Binding a Nocardia DUF3828 protein with a helical minibinder

An arginine projected from a helix of the target, a DUF3828 domain-containing protein from Nocardia, offering both a charged tip for pairing and a long stem for packing. Around it lay nonpolar helix residues, a largely polar set of strands and a loop bearing valine and leucines.

The target sequence: MFRITLRHFAITLPPAAVAVSALVVTPPAAAAPTDPVQLAACDFGRQLTTFDFNRYDEYDRRVLDRSTGAFREQFESSAADRRARATGSHTIAEAKTVECRTEAADAEHAEILVTVDQSTRSDVTLGLPQPTRSSMRVFLDNVDGRWLAGRVDQIPPAN

The starting binder, 69 residues with two helices: GVTEAQRAQIGKEFMEAYLKVLDYLENYAGSGDEEALREAEEAADEMDRFANLANQDMMDLIFSPEKAR

This is the structural model for those sequences.
């Protein structure tokens, strides 16, 4: 958190300590998605929230490749506005963690909650990377064995 | 949805909060005044708030393109 960084910045002194090997037992990462639809939803969320104004056409391609139906049409229709905004503000965003939870699923359709923590920088943040968060409900369709996002609803931040 | 003028205002507010953080941290480092540290933390919370507003403006183009026009 940015607040923790401020405190360490203000009171940091160089240590003279010998490096101590502490094996930090990392808890297992939140269970990685093990089924194809959860993997597809998490991958979609990562791609949707990762873009660089310098390579914006690659971003559009990555998201369109994972999209179908109404969302694909909507995403195509906003492409010029999104590119202009990202380029005009020099925006770079990178997904850091992605969490997915299945709400409903069958062989042809699925509904997955996706939450992404990003590092985002732009002219608005003076080029400083800031933690940001995006939450969404992704409706995936099984199109010839591929799980593609057909509708995406935003979930507003809690606070 | 926000206008270009509103985006500029968000950027101005972010910059003002950032400068407050730097100023309060310098004061804390020189004096040990814990109130200055608390004020720096409040300004950092403002930076987070404005950064998330800017992120939301960008995401609105994906989810609600009509409102973002």
């Amino acid at each position: 958190m940015f607040r923790i960084t401020l405190r360490h910045f203000a009171i940091t002194l160089p240590p003279a300590a010998v490096a101590v090997s502490a094996l930090v037992v990392t808890p297992p990462a939140a269970a990685a998605p093990t089924d194809p639809v959860q993997l597809a939803a998490c991958d979609f969320g990562r791609q949707l929230t990762t873009f660089d104004f310098n390579r914006y056409d690659e971003y559009d391609r990555r998201v369109l490749d994972r999209s179908t139906g109404a969302f694909r049409e909507q995403f195509e229709s906003s492409a010029a506005d999104r590119r202009a905004r990202a380029t005009g503000s020099h925006t770079i965003a990178e997904a850091k963690t992605v969490e997915c939870r299945t709400e409903a699923a069958d062989a042809e359709h699925a509904e997955i909650l996706v939450t992404v923590d990003q590092s985002t920088r732009s002219d608005v943040t003076l080029g400083l990377p800031q933690p940001t968060r995006s939450s969404m409900r992704v409706f995936l369709d099984n199109v010839d064995g591929r799980w593609l996002a057909g509708r995406v609803d935003q979930i507003p931040p809690a606070n | 949805g926000v206008t270009e003028a509103q985006r500029a205002q968000i950027g101005k507010e972010f910059m003002e909060a950032y400068l407050k953080v730097l100023d309060y941290l310098e004061n804390y480092a020189g004096s040990g005044d814990e109130e200055a540290l608390r004020e720096a933390e409040e300004a950092a919370d403002e930076m987070d708030r404005f950064a998330n507003l800017a992120n939301q403006d960008m995401m609105d183009l994906i989810f609600s393109p009509e409102k973002a026009r």

Each round made a substitution in the template, the best design so far. All structures were computed, and every statement about binding came from a prediction of the interface rather than a measurement.

In round 1, Glu34Asp in the binder's second helix left predicted affinity essentially unchanged. The glutamate had only grazed target Arg7, and the shorter aspartate made no lasting contact, so there was apparently little to lose. The starting design remained the template.

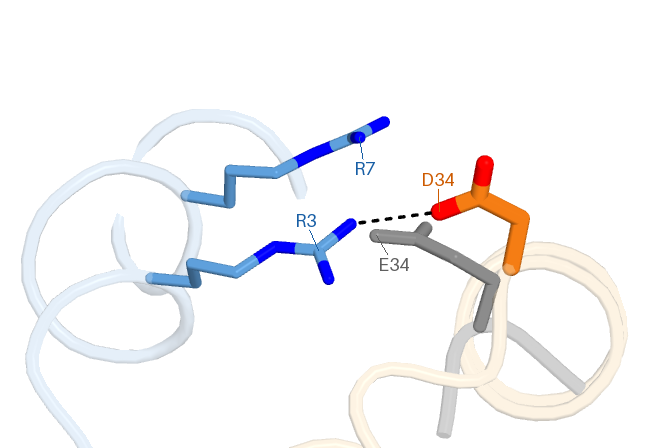
Glu34Asp near target Arg3 and Arg7, with the old side chain gray, the new one orange and target residues blue. Here and below, any dashes link polar atoms that lie close in one sampled model; only those that persist from model to model count as bonds in the text.

Ala54Lys, farther along that helix, was predicted to weaken binding greatly. Alanine had rested against target Val124. Lysine kept that contact and hydrogen-bonded to target Ser89, while binder Arg69 gained a salt bridge to target Asp81, but binder Phe14 lost its packing against target Leu128. A long, charged side chain probably fitted poorly where a methyl group had sufficed, and alanine stayed.

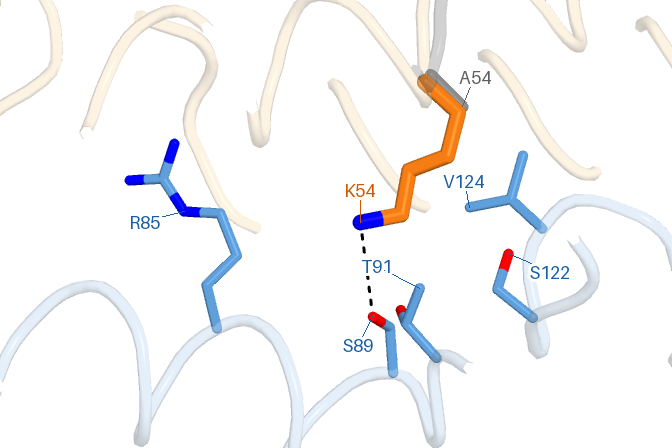
Ala54Lys with target Arg85, Ser89, Thr91, Ser122 and Val124.

Glu34Gly made no appreciable difference to predicted binding. The light touch on target Arg7 disappeared, as did the contacts of binder Leu37 and Glu41 with that arginine, while binder Asn55 gained a hydrogen bond to target Gln118. Like the aspartate variant, it suggested that the side chain at position 34 mattered little.

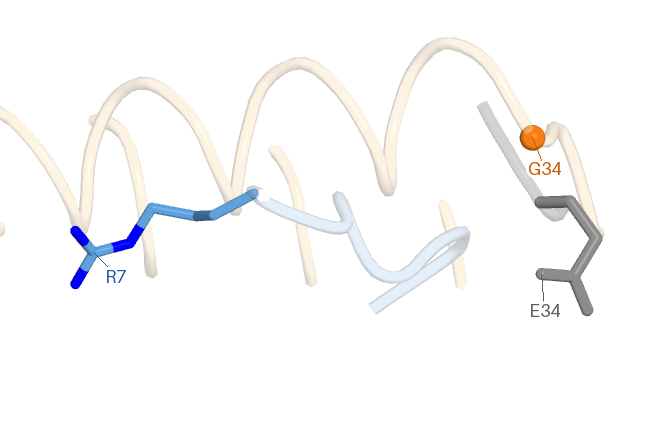
Glu34Gly beside target Arg7.

With Pro65Arg, in the loop after the second helix, affinity was expected to stay about level. Proline had lain against target Gln74 and Ser78, whereas arginine merely brushed Gln74. Binder Met58 and Ile62 gave up some contacts, and binder Met59 reached target Phe51, perhaps in compensation. Proline was retained.

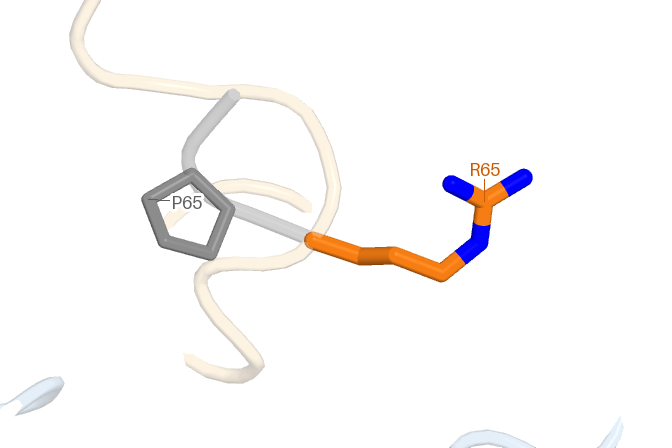
Pro65Arg, with the old binder laid onto the new pose and no target residue near enough to draw.

In round 5, Ser64Asn in the same loop was predicted to strengthen binding. Serine had no stable partner, while the longer asparagine just reached target Gln154. Elsewhere, binder Asn55 gained a hydrogen bond to target Gln118, and binder Glu41 lost its salt bridge to target Arg7. An amide can both donate and accept hydrogen bonds, which may have suited the neighboring glutamine, although so light a contact was only a partial explanation. This variant became the template.

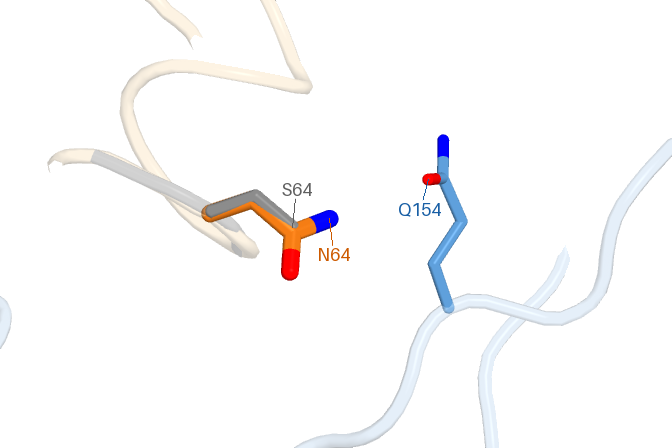
Ser64Asn beside target Gln154.

Gly11Asn, in the first helix, was expected to reduce affinity. Glycine had scarcely met target Val124, and asparagine pressed against it. Placing a polar amide on a nonpolar side chain may have cost hydration without supplying a hydrogen bond in return. The template kept its glycine.

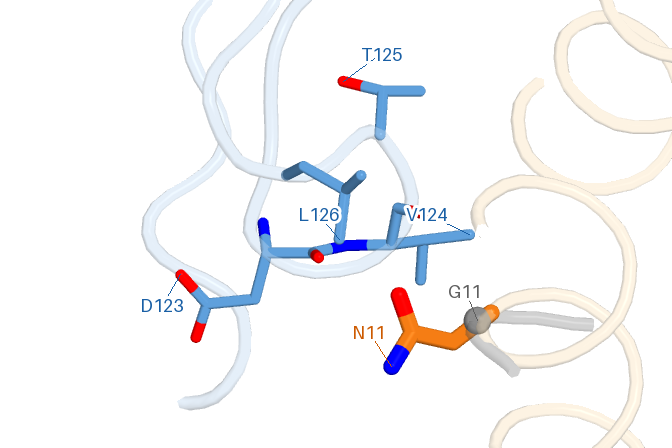
Gly11Asn with target Asp123, Val124, Thr125 and Leu126.

The charge reversal Asp57Arg, in the second helix, left predicted binding much as it was and was not adopted. The aspartate's salt bridge with target Arg85 gave way to a backbone hydrogen bond with the same residue. The charge pair therefore seemed replaceable, as salt bridges exposed to water often are.

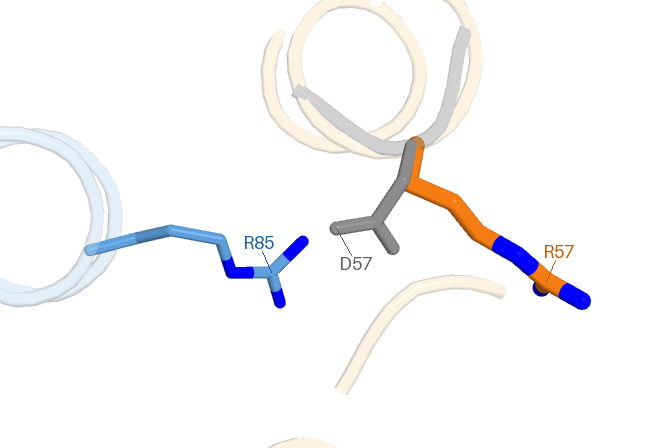
Asp57Arg beside target Arg85.

Met59Arg, also in the second helix, was predicted to weaken binding. Methionine had lightly touched target Leu48, Thr49 and Ser134. Arginine lay against Ser134 and hydrogen-bonded to it and to target Gln118. Among other rearrangements, binder Asn55 exchanged its hydrogen bond to Ser134 for one to target Thr132, and binder Asn52 lost its bond to the backbone of target Arg133. The new bonds seemingly came at the expense of an existing network.

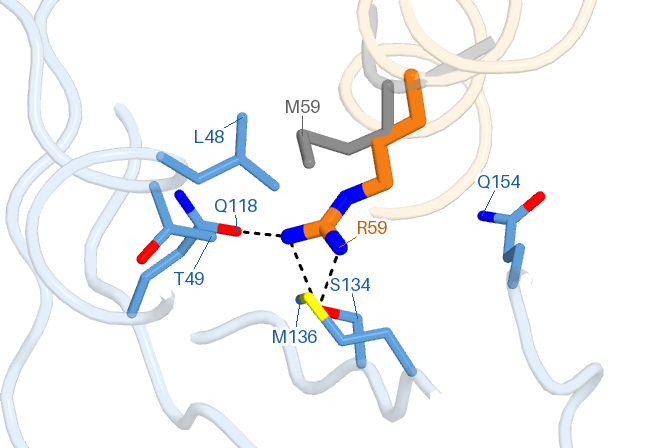
Met59Arg with target Leu48, Thr49, Gln118, Ser134, Met136 and Gln154.

Round 9 tried Met59Val, which was expected to reduce affinity as well. Valine packed against target Gln154 in place of methionine's partners, and binder Met58 lost contact with target Thr91. Taken together, the charged and the short, branched replacements suggested a preference for a flexible, uncharged chain here. Methionine stayed.

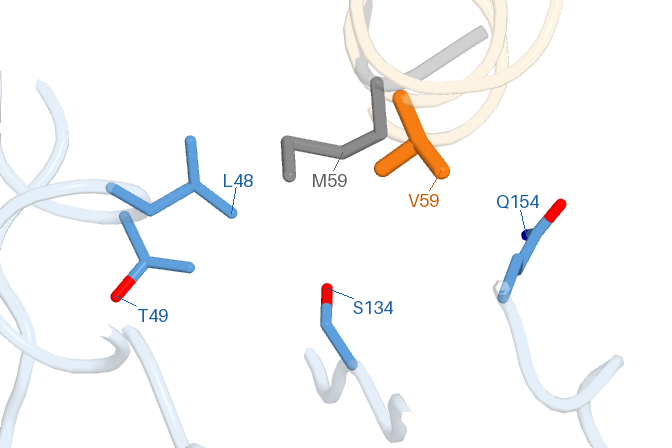
Met59Val with target Leu48, Thr49, Ser134 and Gln154.

Phe63Leu, at the end of the second helix, was expected to enhance affinity. Leucine preserved the backbone hydrogen bond to target Gln74 and the packing against target Val152 and Gln154, but lacked the ring's contacts with target Leu48 and Met136. Binder Met59 now settled against target Thr49 and Ser134, and binder Asp60 hydrogen-bonded to Gln154, although binder Met58 and Ile62 shed some packing. The smaller nonpolar side chain may have let the helix sit more comfortably against the strands. Leucine joined Asn64 in the template.

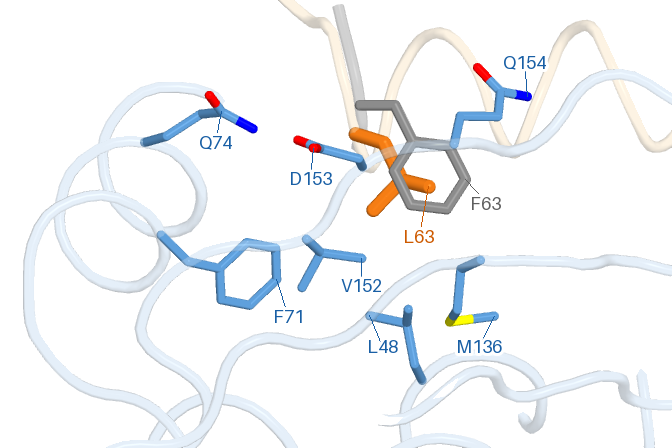
Phe63Leu among target Leu48, Phe71, Gln74, Met136, Val152 and Gln154.

Ile10Val, in the first helix, had no clear effect on predicted affinity and was set aside. Both branched side chains rested on target Val124, so isoleucine's extra carbon appeared dispensable.

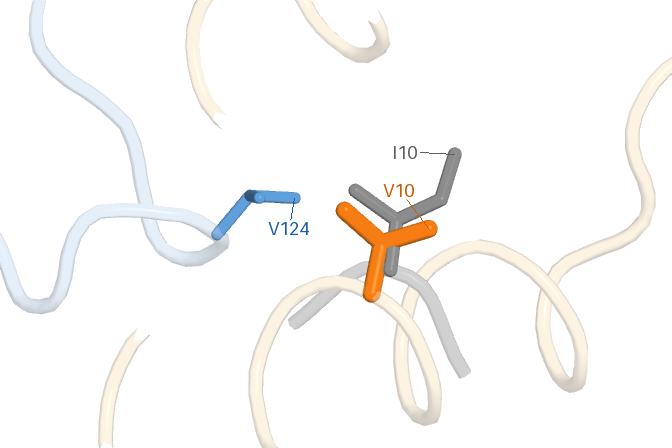
Ile10Val beside target Val124.

At the same position, Ile10Trp was predicted to strengthen binding. Tryptophan only skimmed target Val124, against which both isoleucine and valine had packed, so the contacts did not explain the gain. The substitution was carried forward in the template.

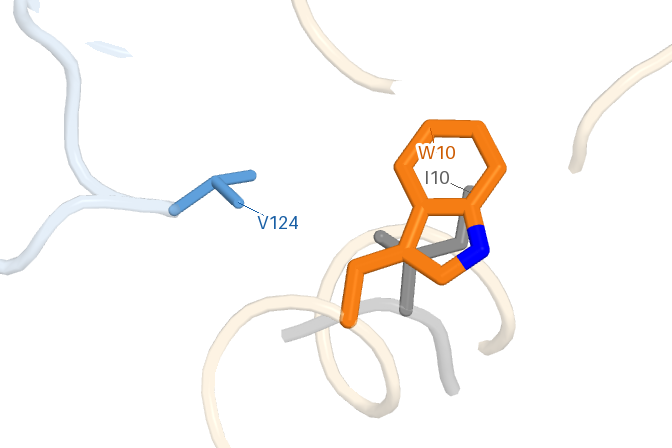
Ile10Trp beside target Val124.

In round 13, Gln56Tyr in the second helix left expected affinity about the same. Glutamine had made glancing contact with target Gln154 and Pro157. Tyrosine lay against both and against target Pro156, with a backbone hydrogen bond to Gln154. Binder Met58 and Met59 also gained packing, but binder Asp60 lost its hydrogen bond to Gln154, possibly offsetting the additions. Glutamine was retained.

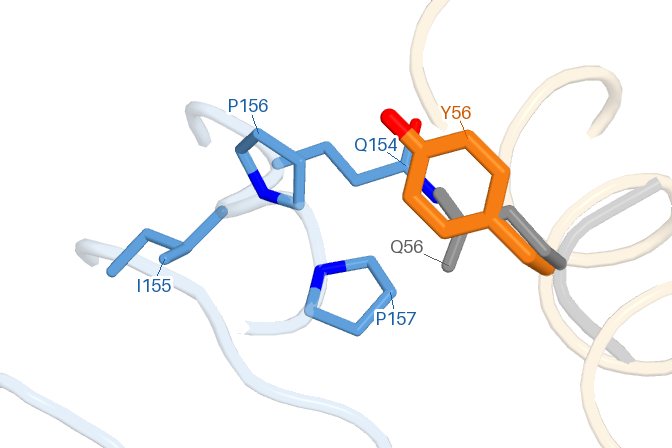
Gln56Tyr with target Gln154, Ile155, Pro156 and Pro157.

Ala44Gly, midway along the second helix, was neutral for predicted binding and was not kept. Neither residue had a persistent target contact, and glycine's tendency to loosen helices carried no evident cost.

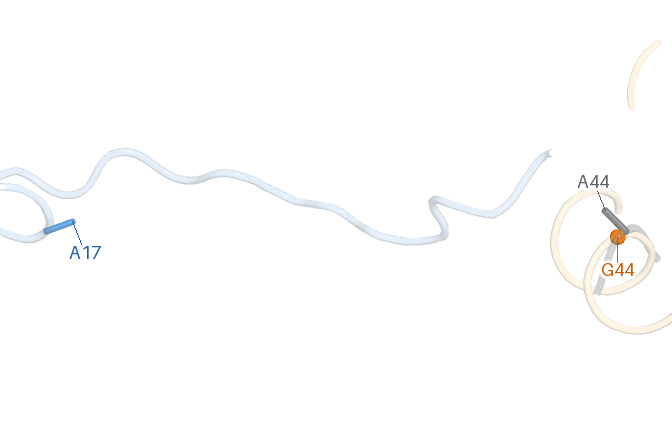
Ala44Gly near target Ala17.

After Glu26Tyr, in the first helix, modelled affinity hardly moved. Neither side chain engaged the target steadily. Binder Leu25, Glu41 and Ala44 picked up packing against target Phe9, Arg3 and Phe2, respectively, but these contacts near the target's N terminus brought no apparent benefit, and the template stood.

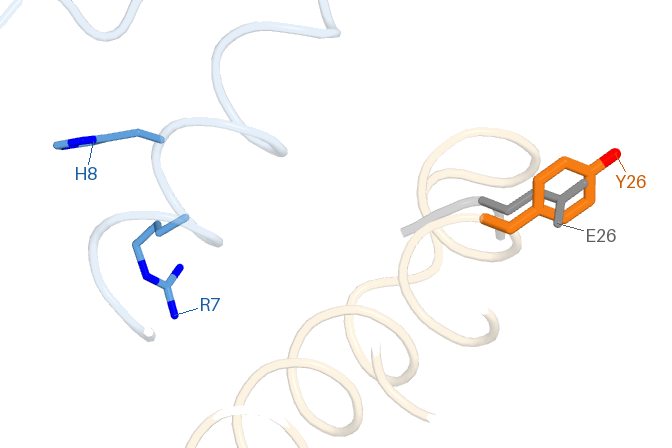
Glu26Tyr near target Arg7 and His8.

Leu22Val, a turn earlier in that helix, was predicted neither to strengthen nor to weaken binding. Valine met target Pro15 where leucine had lacked a regular partner. Binder Ala44 also reached target Leu6, and binder Asp45 formed a salt bridge with target Arg3. Again the N-terminal stretch seemed to offer little, and leucine stayed.

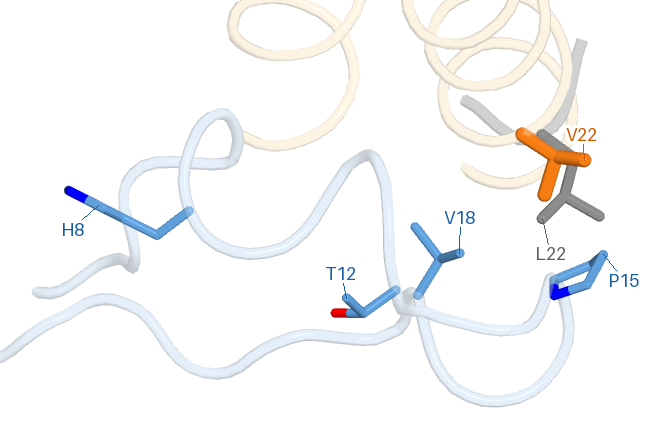
Leu22Val with target His8, Thr12, Pro15 and Val18.

Met15Arg, in the first helix, was expected to leave affinity roughly unchanged and did not enter the template. Both residues packed against target Leu126, with the hydrocarbon stem of arginine presumably standing in for methionine.

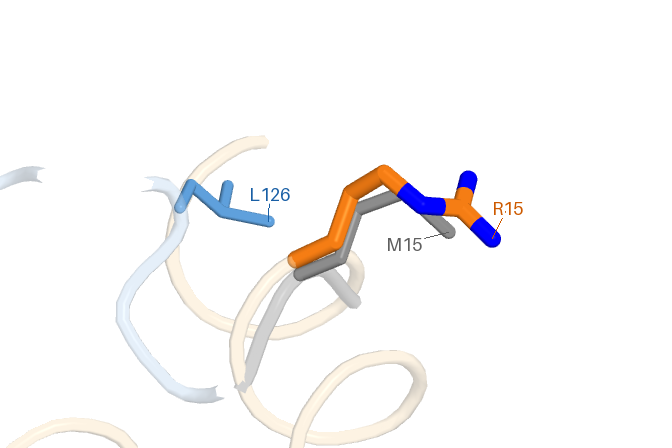
Met15Arg beside target Leu126.

The best design of the series was Ile10Trp + Phe63Leu + Ser64Asn. It was predicted to bind far more strongly than the starting design, and its interface was modelled with confidence.

Its sequence: GVTEAQRAQWGKEFMEAYLKVLDYLENYAGSGDEEALREAEEAADEMDRFANLANQDMMDLILNPEKAR

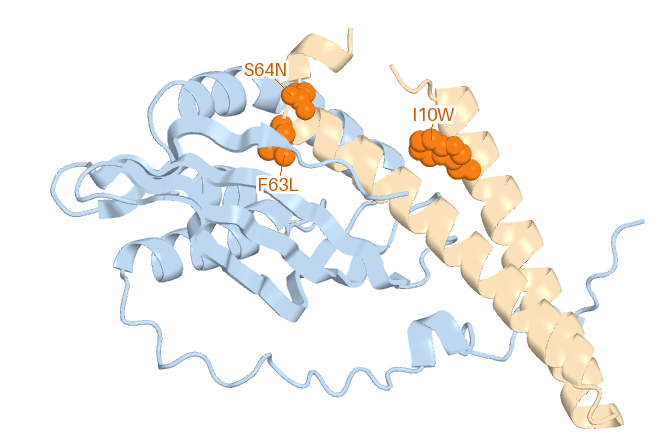
The whole final complex, with the target pale blue, the binder pale orange and the side chains from Ile10Trp + Phe63Leu + Ser64Asn as orange spheres.

The predictions favored a binder whose second helix presented nonpolar side chains to the target's helices and polar ones to its strands. Binder Met58, Leu61 and Ile62 covered the patch around target Leu48, Phe51, Arg82 and Arg85. Binder Asn52 and Asn55 hydrogen-bonded along target Gln118, Arg133 and Ser134, while binder Asp60 and Asn64 both bonded to target Gln154 in the final model. Leucine was preferred to phenylalanine at binder position 63, asparagine to serine at 64, and flexible methionine to arginine or valine at 59. On the first helix, Phe14, Met15 and Tyr18 supplied packing for the target loop around Leu126 and Leu128, and tryptophan was favored at position 10 for reasons that remained unclear. Many of these contact residues were never varied, so their roles rested on the models alone.

Besides replacing binder Met59, the changes to avoid were larger polar or charged side chains facing target Val124, where the predictions preferred binder Gly11 and Ala54. Extra contacts with the target's N-terminal stretch added nothing evident to predicted affinity.